# Side-chain replacements in a minibinder against a bS18 acetyltransferase

The target was [ribosomal protein bS18]-alanine N-acetyltransferase from Pseudidiomarina.

Target sequence: MTSTLSISPLDWTPAVSKVEASAAALPWSEMNLRSCFEADYQNFGIWSQDARELYAFILVHQPLADEWTIMNIAVAPQAQRQGYAEALVRHVLAKAARQPAKVFLEVRSSNNAARKLYQKVGFQEIGLRKNYYPTLSDTKEDAIVMLWHKPTEI

Starting minibinder, 93 residues: DEENPNDTEEERRERRQERLQKRMREVLRALIYLARMLADTPKDDEERREIIKRRIERYWRQFEELEEKIGVMPEHNMKLLLHAEYMLEEAYS

Modelled complex:
């Protein structure tokens, strides 16, 4: 049995910070999260049925009609392992396909689960940026740069 | 800085950082637009390409000045920088 997910546009709410803090080892600050609710962003969320709890979000920067970047994705711990991250990504890619738009993202090289998810939905690894992300230690971690294109049909 | 006299020094510093980080995002977004413009300009239109390249250089200098003032760049700005760099690399290739 598959449940129908309800993905909706997301306006700024403190719940974004709460989800990020609960889901990430190195969470973005509230200021950084709020900065993704500026004019050229399109953000989406999944809420509980009564709309009182934010379960997951995706933040998308659209500086050009045809070049988008997934900035951040988070799923609250109590909502994890239910396919919400994949659903949010696929929602964005469906919109990108209609534009059309290319979609970029960066992911920590150590985040194998996210890299596999992105590959599953059609992202390709196109580059690496050494020493891009801070870690909990005083070291840095590489970023894998990934790109999605609308599949070509003949 | 002058909008709230009750602010602490830390609060004023935070607002200055926010303004600088916002300006940097504006500059990086401009670089993304200019990189697209350069990529879309025919390679044999050397005069137009040089005009765009000079604008890119001017914005890049502004980015470098902001980077020095901000110090530690937040991840949001780093992702914009990576996007701008990727597009510039393609446009100059």
């Amino acid at each position: 049995m598959t449940s129908t997910l309800s993905i909706s546009p997301l306006d700024w709410t403190p719940a974004v910070s709460k989800v990020e803090a609960s889901a990430a080892a190195l969470p973005w600050s509230e200021m950084n999260l709020r900065s993704c609710f500026e004019a050229d962003y399109q953000n989406f969320g999944i809420w509980s049925q009564d709309a009182r709890e934010l379960y997951a979000f995706i933040l998308v920067h659209q500086p050009l009609a045809d070049e988008w970047t997934i900035m951040n994705i988070a799923v609250a711990p109590q909502a994890q392992r239910q396919g919400y991250a994949e659903a949010l990504v696929r929602h964005v890619l469906a919109k990108a396909a209609r534009q059309p738009a290319k979609v970029f993202l960066e992911v920590r090289s150590s985040n194998n689960a996210a890299r596999k998810l992105y590959q599953k939905v059609g992202f390709q690894e196109i580059g690496l940026r050494k020493n891009y992300y801070p870690t909990l230690s005083d070291t840095k971690e590489d970023a894998i740069v990934m790109l999605w294109h609308k599949p070509t049909e003949i | 800085d002058e909008e709230n006299p009750n602010d602490t020094e830390e609060e004023r510093r935070e607002r200055r950082q926010e303004r600088l980080q916002k300006r940097m995002r504006e500059v990086l977004r401009a670089l993304i637009y200019l990189a697209r413009m350069l990529a879309d300009t025919p390679k044999d239109d050397e005069e137009r390409r040089e005009i765009i390249k000079r604008r890119i250089e001017r914005y890049w200098r502004q980015f470098e000045e902001l980077e020095e003032k901000i110090g530690v760049m937040p991840e949001h700005n780093m992702k914009l920088l990576l996007h701008a760099e990727y597009m510039l690399e393609e446009a100059y290739s």

Every structure here was predicted, and every binding outcome was inferred from those models rather than measured.

## H76M

His76, in the binder's third helix, lay against the target's Trp28, Cys36 and Met71 and hydrogen-bonded to its Ser35 and Tyr41. With methionine there, predicted binding was improved, and this mutant became the parent.

Met76 settled against Trp28, Asn32, Ser35 and Cys36 without either hydrogen bond. Among other shifts, binder Leu80 reached target Met71, and binder Arg25 traded a salt bridge with Glu38 for a hydrogen bond to Asn32. A flexible, nonpolar side chain probably suited this partly hydrophobic pocket better than a polar ring.

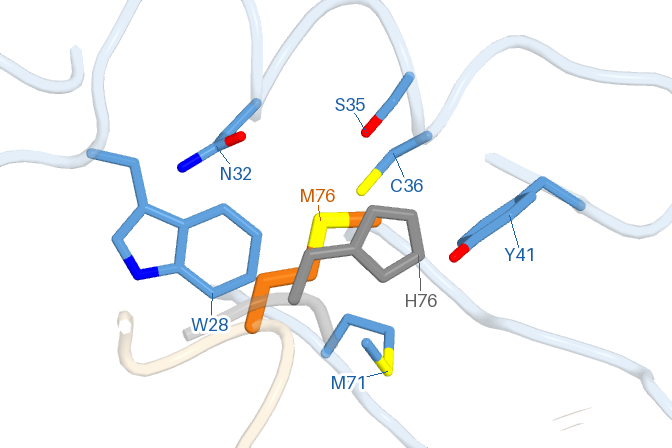
H76M, with the old side chain in gray, the new one in orange, and target residues including Trp28, Ser35 and Cys36 in blue. Dashes in these pictures mark polar contacts in a single prediction; the text counts only contacts that most of the models share.

## Q21E

Gln21, in the binder's first helix, only grazed target Asn32. Glutamate left predicted binding essentially unchanged, and the parent was kept. Glu21 was just as peripheral, so its charge probably had little to act on.

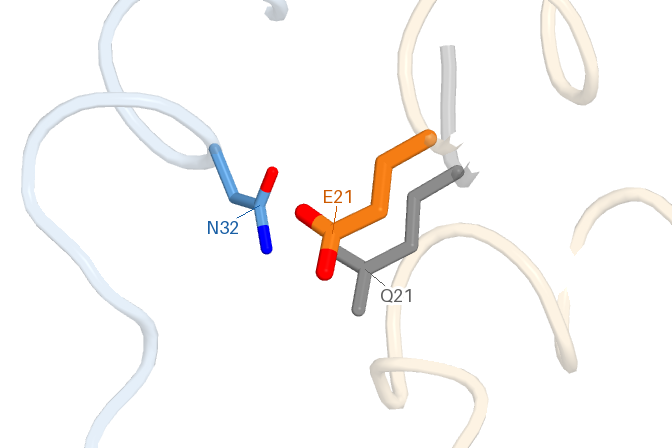
Q21E beside target Asn32.

## K22E/L82I

Binder Lys22 had no lasting contact with the target, while Leu82 rested against target Glu106, Arg129 and Tyr132. The mutant came out level with the parent in the prediction and was set aside.

Glu22 brushed target Met31, and Ile82 kept leucine's partners and added Val145. A charge reversal at the rim and an exchange of equally sized side chains apparently altered little.

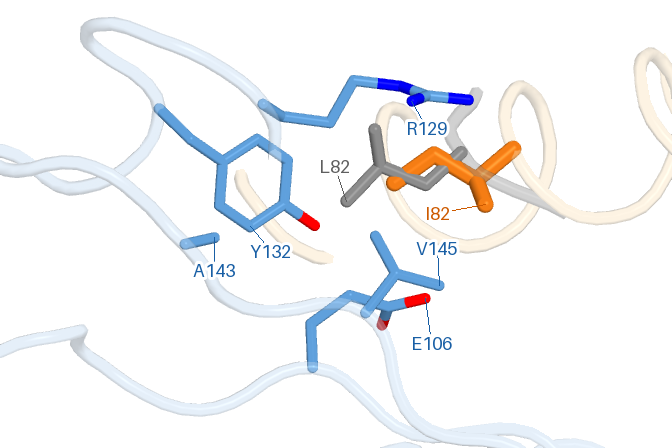
L82I among target Glu106, Arg129, Tyr132 and Val145.

## I32L/E90R

Binder Ile32 touched Pro63 and Leu64 in a target loop. Binder Glu90 formed a salt bridge with target Lys102 but also sat near the like charge of Glu67. Together the replacements were expected to enhance affinity, and both were carried forward.

Leu32 covered the same loop residues. Arg90 inverted the charge pattern, pairing with Glu67 while lying close to the positive Lys102. Relieving repulsion at Glu67 may have helped, but neither replacement was tested alone.

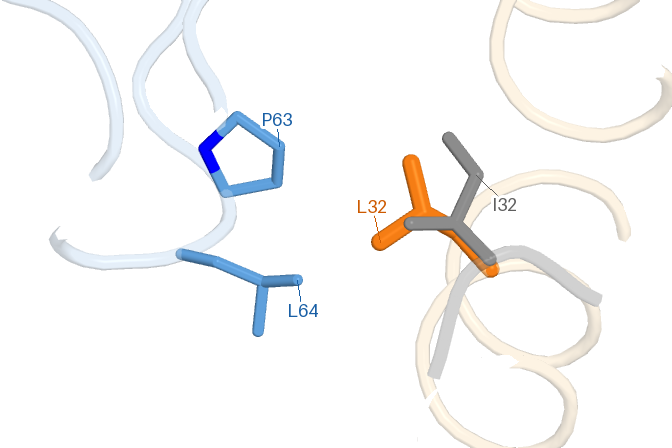
I32L against target Pro63 and Leu64.

## Q21R

In the new parent, Gln21 skimmed target Met31 and Asn32. Arginine made a poorer predicted binder and was dropped.

Arg21 found no stable partner. Binder Arg29 lost its salt bridge with target Asp40, Leu32 left target Leu64, and the Met78 backbone lost its hydrogen bond to target Tyr132. A few packing contacts appeared elsewhere, suggesting that the binder had shifted at a net cost.

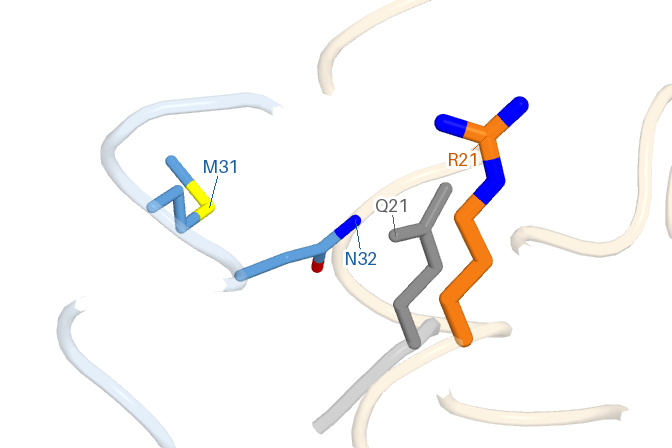
Q21R near target Met31 and Asn32.

## E18Q

Glu18, in the binder's first helix, leaned on target Met31. Glutamine was about as likely to bind, by the model, so glutamate stayed. Gln18 made the same contact, which suggested that the charge mattered little there.

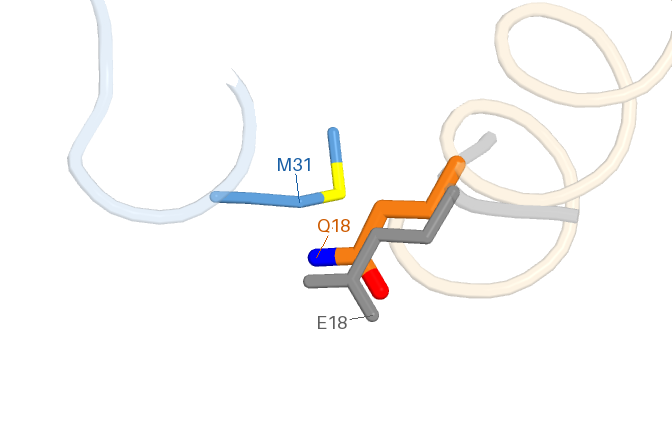
E18Q next to target Met31.

## R25Y/M76N

Binder Arg25 made only glancing contact with target Asn32 and Ser35, while Met76 occupied the pocket formed by those residues, Trp28 and Cys36. Predicted binding was greatly reduced, and neither replacement was kept.

Tyr25 hydrogen-bonded to target Asp40 and His61. Asn76 stayed against Trp28 and Asn32 and bonded to Ser35, but lost Cys36. A short polar side chain may have filled the pocket poorly, although the tyrosine could share the blame.

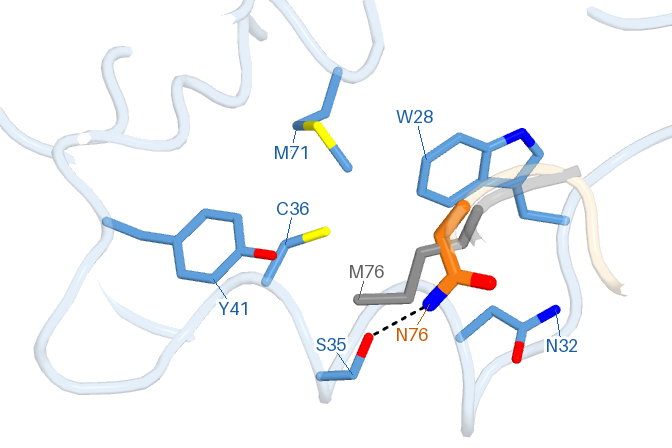
M76N with target Trp28, Asn32, Ser35 and Cys36.

## L82F

The parent's Leu82 contacted target Glu106, Arg129 and Val145. The phenylalanine mutant came out behind in the prediction and was discarded.

Phe82 kept those neighbors and also reached target Phe104, so lost contacts did not explain the result. The ring may have been too bulky for the third helix to sit closely.

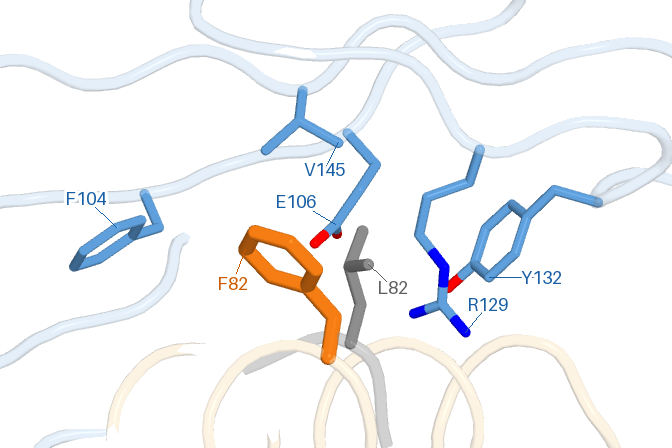
L82F among target Phe104, Glu106, Arg129 and Val145.

## L82Y/H83D

Binder Leu82 again started against target Glu106, Arg129 and Val145. Its neighbor His83 touched target Glu67 and Phe104 and hydrogen-bonded to Thr69. By the model, this mutant was far less likely to bind, and the parent stood.

The binder could not be placed reliably, so no new contacts could be read. Tyrosine may have crowded the site, and aspartate would have brought a negative charge near Glu67, but their effects could not be separated.

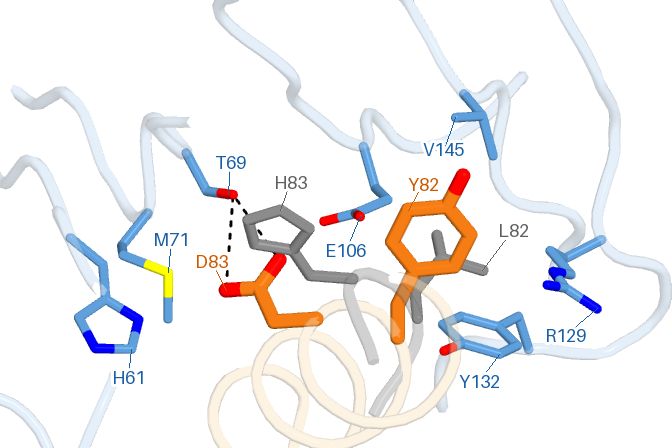
L82Y/H83D with target residues including Thr69, Glu106 and Arg129.

## M76H

This replacement restored the starting histidine in place of binder Met76, which lay against target Trp28, Asn32, Ser35 and Cys36. It was expected to reduce affinity, so methionine remained.

His76 recovered its hydrogen bonds to Ser35 and Tyr41 and touched Met71, but did not pack against Cys36. The comparison agreed with the first mutant: nonpolar fit seemed worth more here than hydrogen bonds, perhaps because polar groups must shed water to enter the pocket.

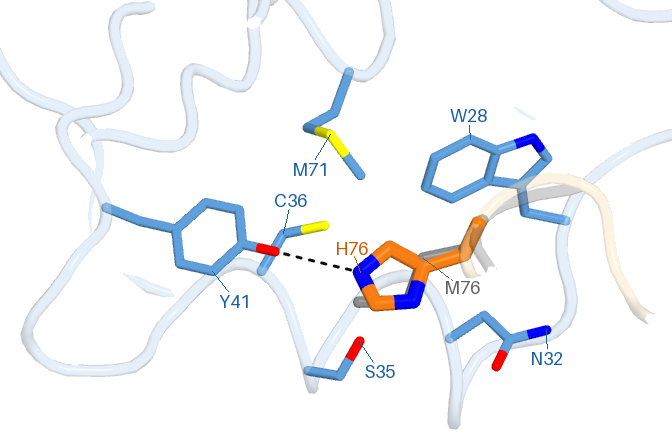
M76H with target Trp28, Ser35, Tyr41 and Met71.

## K79F

Binder Lys79 ran alongside target Trp28, Met71 and Glu106. It formed a salt bridge with Glu106 and hydrogen bonds to that residue's backbone and to Tyr133. Phenylalanine gave a much poorer predicted binder and was not retained.

Phe79 touched all the same residues but made none of the polar bonds, and a new salt bridge from binder Glu75 to target Arg108 did not compensate. The site probably needed lysine's charged tip as well as its hydrocarbon stem.

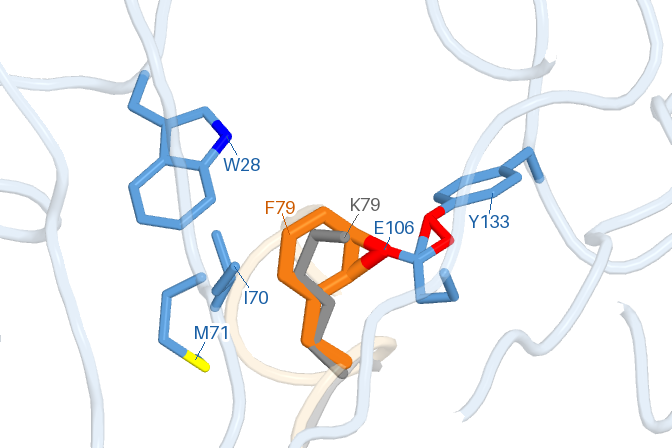
K79F among target Trp28, Met71, Glu106 and Tyr133.

## P74D

Pro74, in the binder loop before the third helix, lightly touched target Asn32. Aspartate reduced predicted binding, and proline was kept.

Asp74 hydrogen-bonded to Asn32. Farther away, alongside some gains, binder Leu32 and Tyr33 came off target Leu64, and Leu80 came off target His61. Proline's rigidity may have helped position the helices.

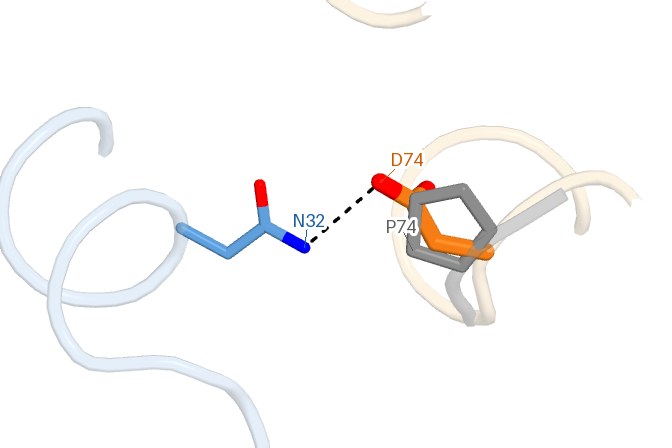
P74D beside target Asn32.

## L82A

Binder Leu82, still resting on target Glu106, Arg129 and Val145, was shortened to alanine. The mutant came out ahead in the prediction and became the parent.

Ala82 nestled against target Phe104, Glu106 and Tyr132, and its backbone hydrogen-bonded to Arg129 and Tyr132. Binder Glu75 also gained a salt bridge with target Arg108. Less bulk probably let the target reach the helix backbone, consistent with the poorer predictions for mutants carrying an aromatic residue here.

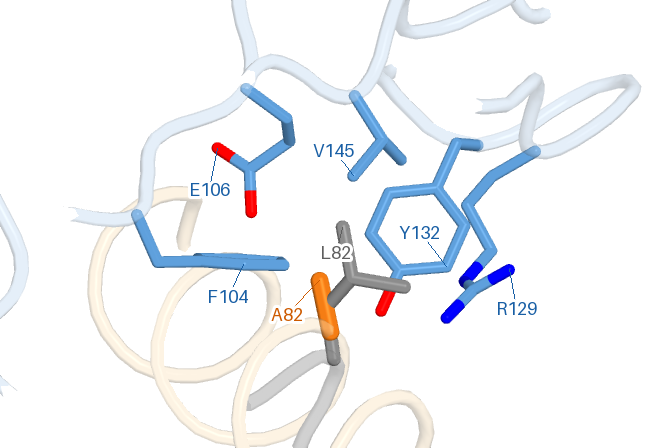
L82A with target Phe104, Glu106, Arg129 and Tyr132.

## Q21I/M76Q

Binder Gln21 sat at the fringe of target Met31 and Asn32, and Met76 filled the pocket beside target Trp28 and Cys36. The model rated the double mutant less likely to bind, so it went no further.

Ile21 remained marginal. Gln76 touched Trp28 and Cys36 and hydrogen-bonded to Ser35 and Tyr41, much as histidine had. This fitted a preference for nonpolar packing at position 76, though an effect of Ile21 could not be excluded.

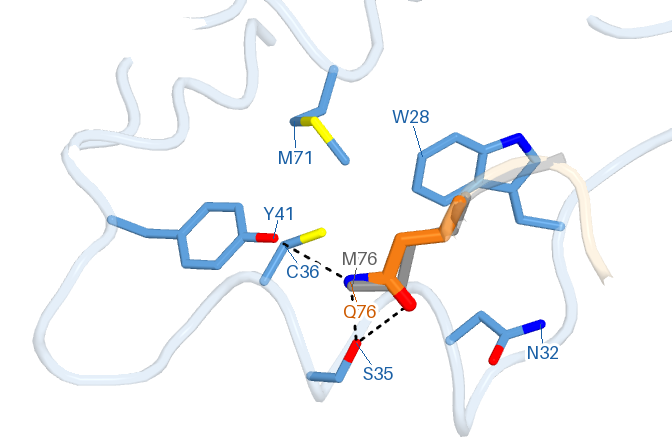
M76Q with target Trp28, Ser35, Cys36 and Tyr41.

## L32I/M78Q

Binder Leu32 covered target Pro63 and Leu64. Met78 lay across target Tyr132 and Tyr133, with its backbone hydrogen-bonded to Tyr132. The pair of replacements was expected to reduce affinity and was not adopted.

Ile32 kept both loop contacts, while Gln78 bonded to the backbone of Tyr132 and lost Tyr133. Binder Lys79 lost its salt bridge with target Glu106, and Tyr33 its hydrogen bond to the target's Pro63 backbone. These losses may explain the outcome, but either replacement could have caused them.

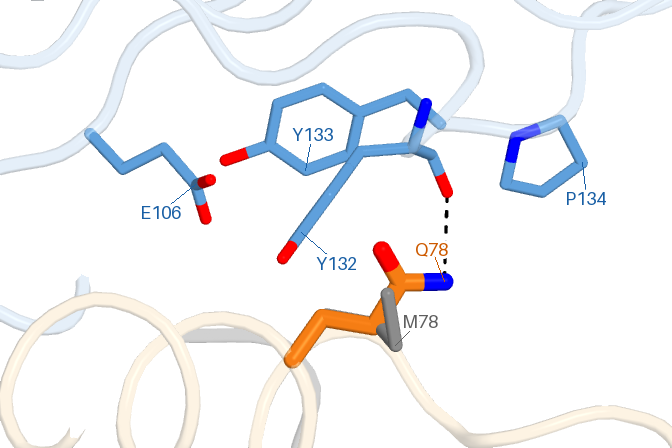
M78Q near target Glu106, Tyr132 and Tyr133.

## L32F/A82G

In the parent, Leu32 touched target Pro63 and Leu64, and Ala82 combined backbone hydrogen bonds with packing against target Phe104, Glu106 and Tyr132. Predicted binding was about the same, and the parent was retained.

Phe32 extended to target Glu67. Gly82 gave up alanine's packing but kept the backbone bonds to Arg129 and Tyr132, while binder Lys79 lost its salt bridge with Glu106. Gains and losses may have cancelled.

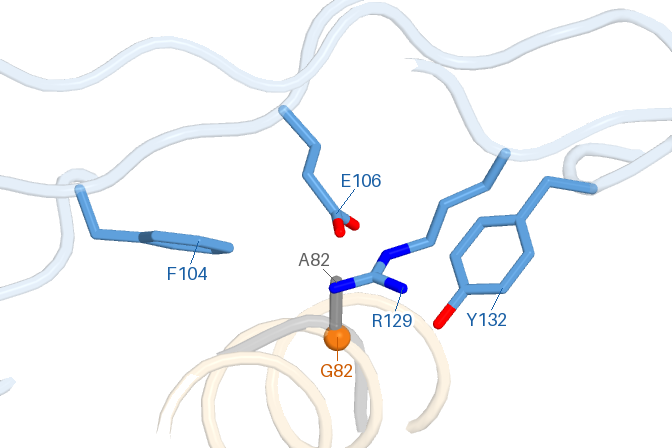
A82G with target Phe104, Glu106, Arg129 and Tyr132.

## I32L/H76M/L82A/E90R

The best design was the parent established by L82A. It carried these four replacements, had a confidently modelled interface and was a far better predicted binder than the start.

Final sequence: DEENPNDTEEERRERRQERLQKRMREVLRALLYLARMLADTPKDDEERREIIKRRIERYWRQFEELEEKIGVMPEMNMKLLAHAEYMLERAYS

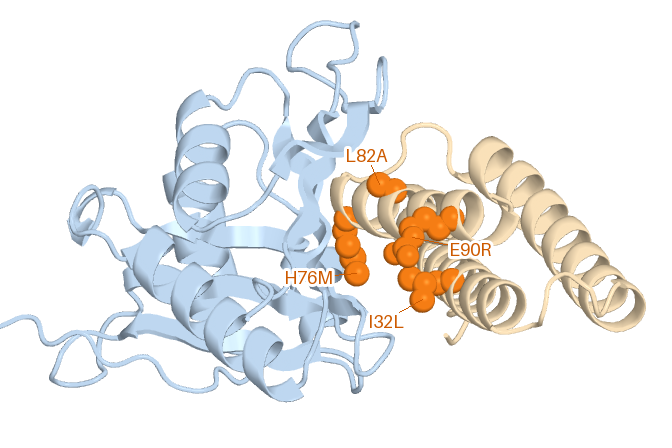
The final complex, with the target in pale blue, the binder in pale orange and the side chains that differ from the start as orange spheres.

The predictions favored an interface carried mainly by the binder's third helix. They preferred methionine at 76 for the pocket by target Trp28 and Cys36, lysine at 79 to meet target Glu106, and a small residue at 82 that left the backbone accessible to target Arg129 and Tyr132. Proline was preferred over aspartate at 74. Binder Met78 on the target's tyrosines and His83 at target Thr69 looked worth keeping, though neither was replaced alone.

On the first helix, a hydrophobic residue at 32 covered target Pro63 and Leu64, while Arg29 paired with target Asp40, and Arg36 with Asp66 and Glu67. The value of binder Arg90 remained uncertain, since it arrived with Leu32 and its salt bridge was absent from the final model. Replacements at binder positions 18, 21 and 22 brought no predicted gain.

The predictions disfavored polar residues at 76, aromatic bulk at 82, an uncharged ring at 79, arginine at 21 and possibly an acid at 83. Several mutants gained hydrogen bonds or contacts and still fell behind, so matching a side chain's size and polarity to its site appeared to matter more than adding interactions.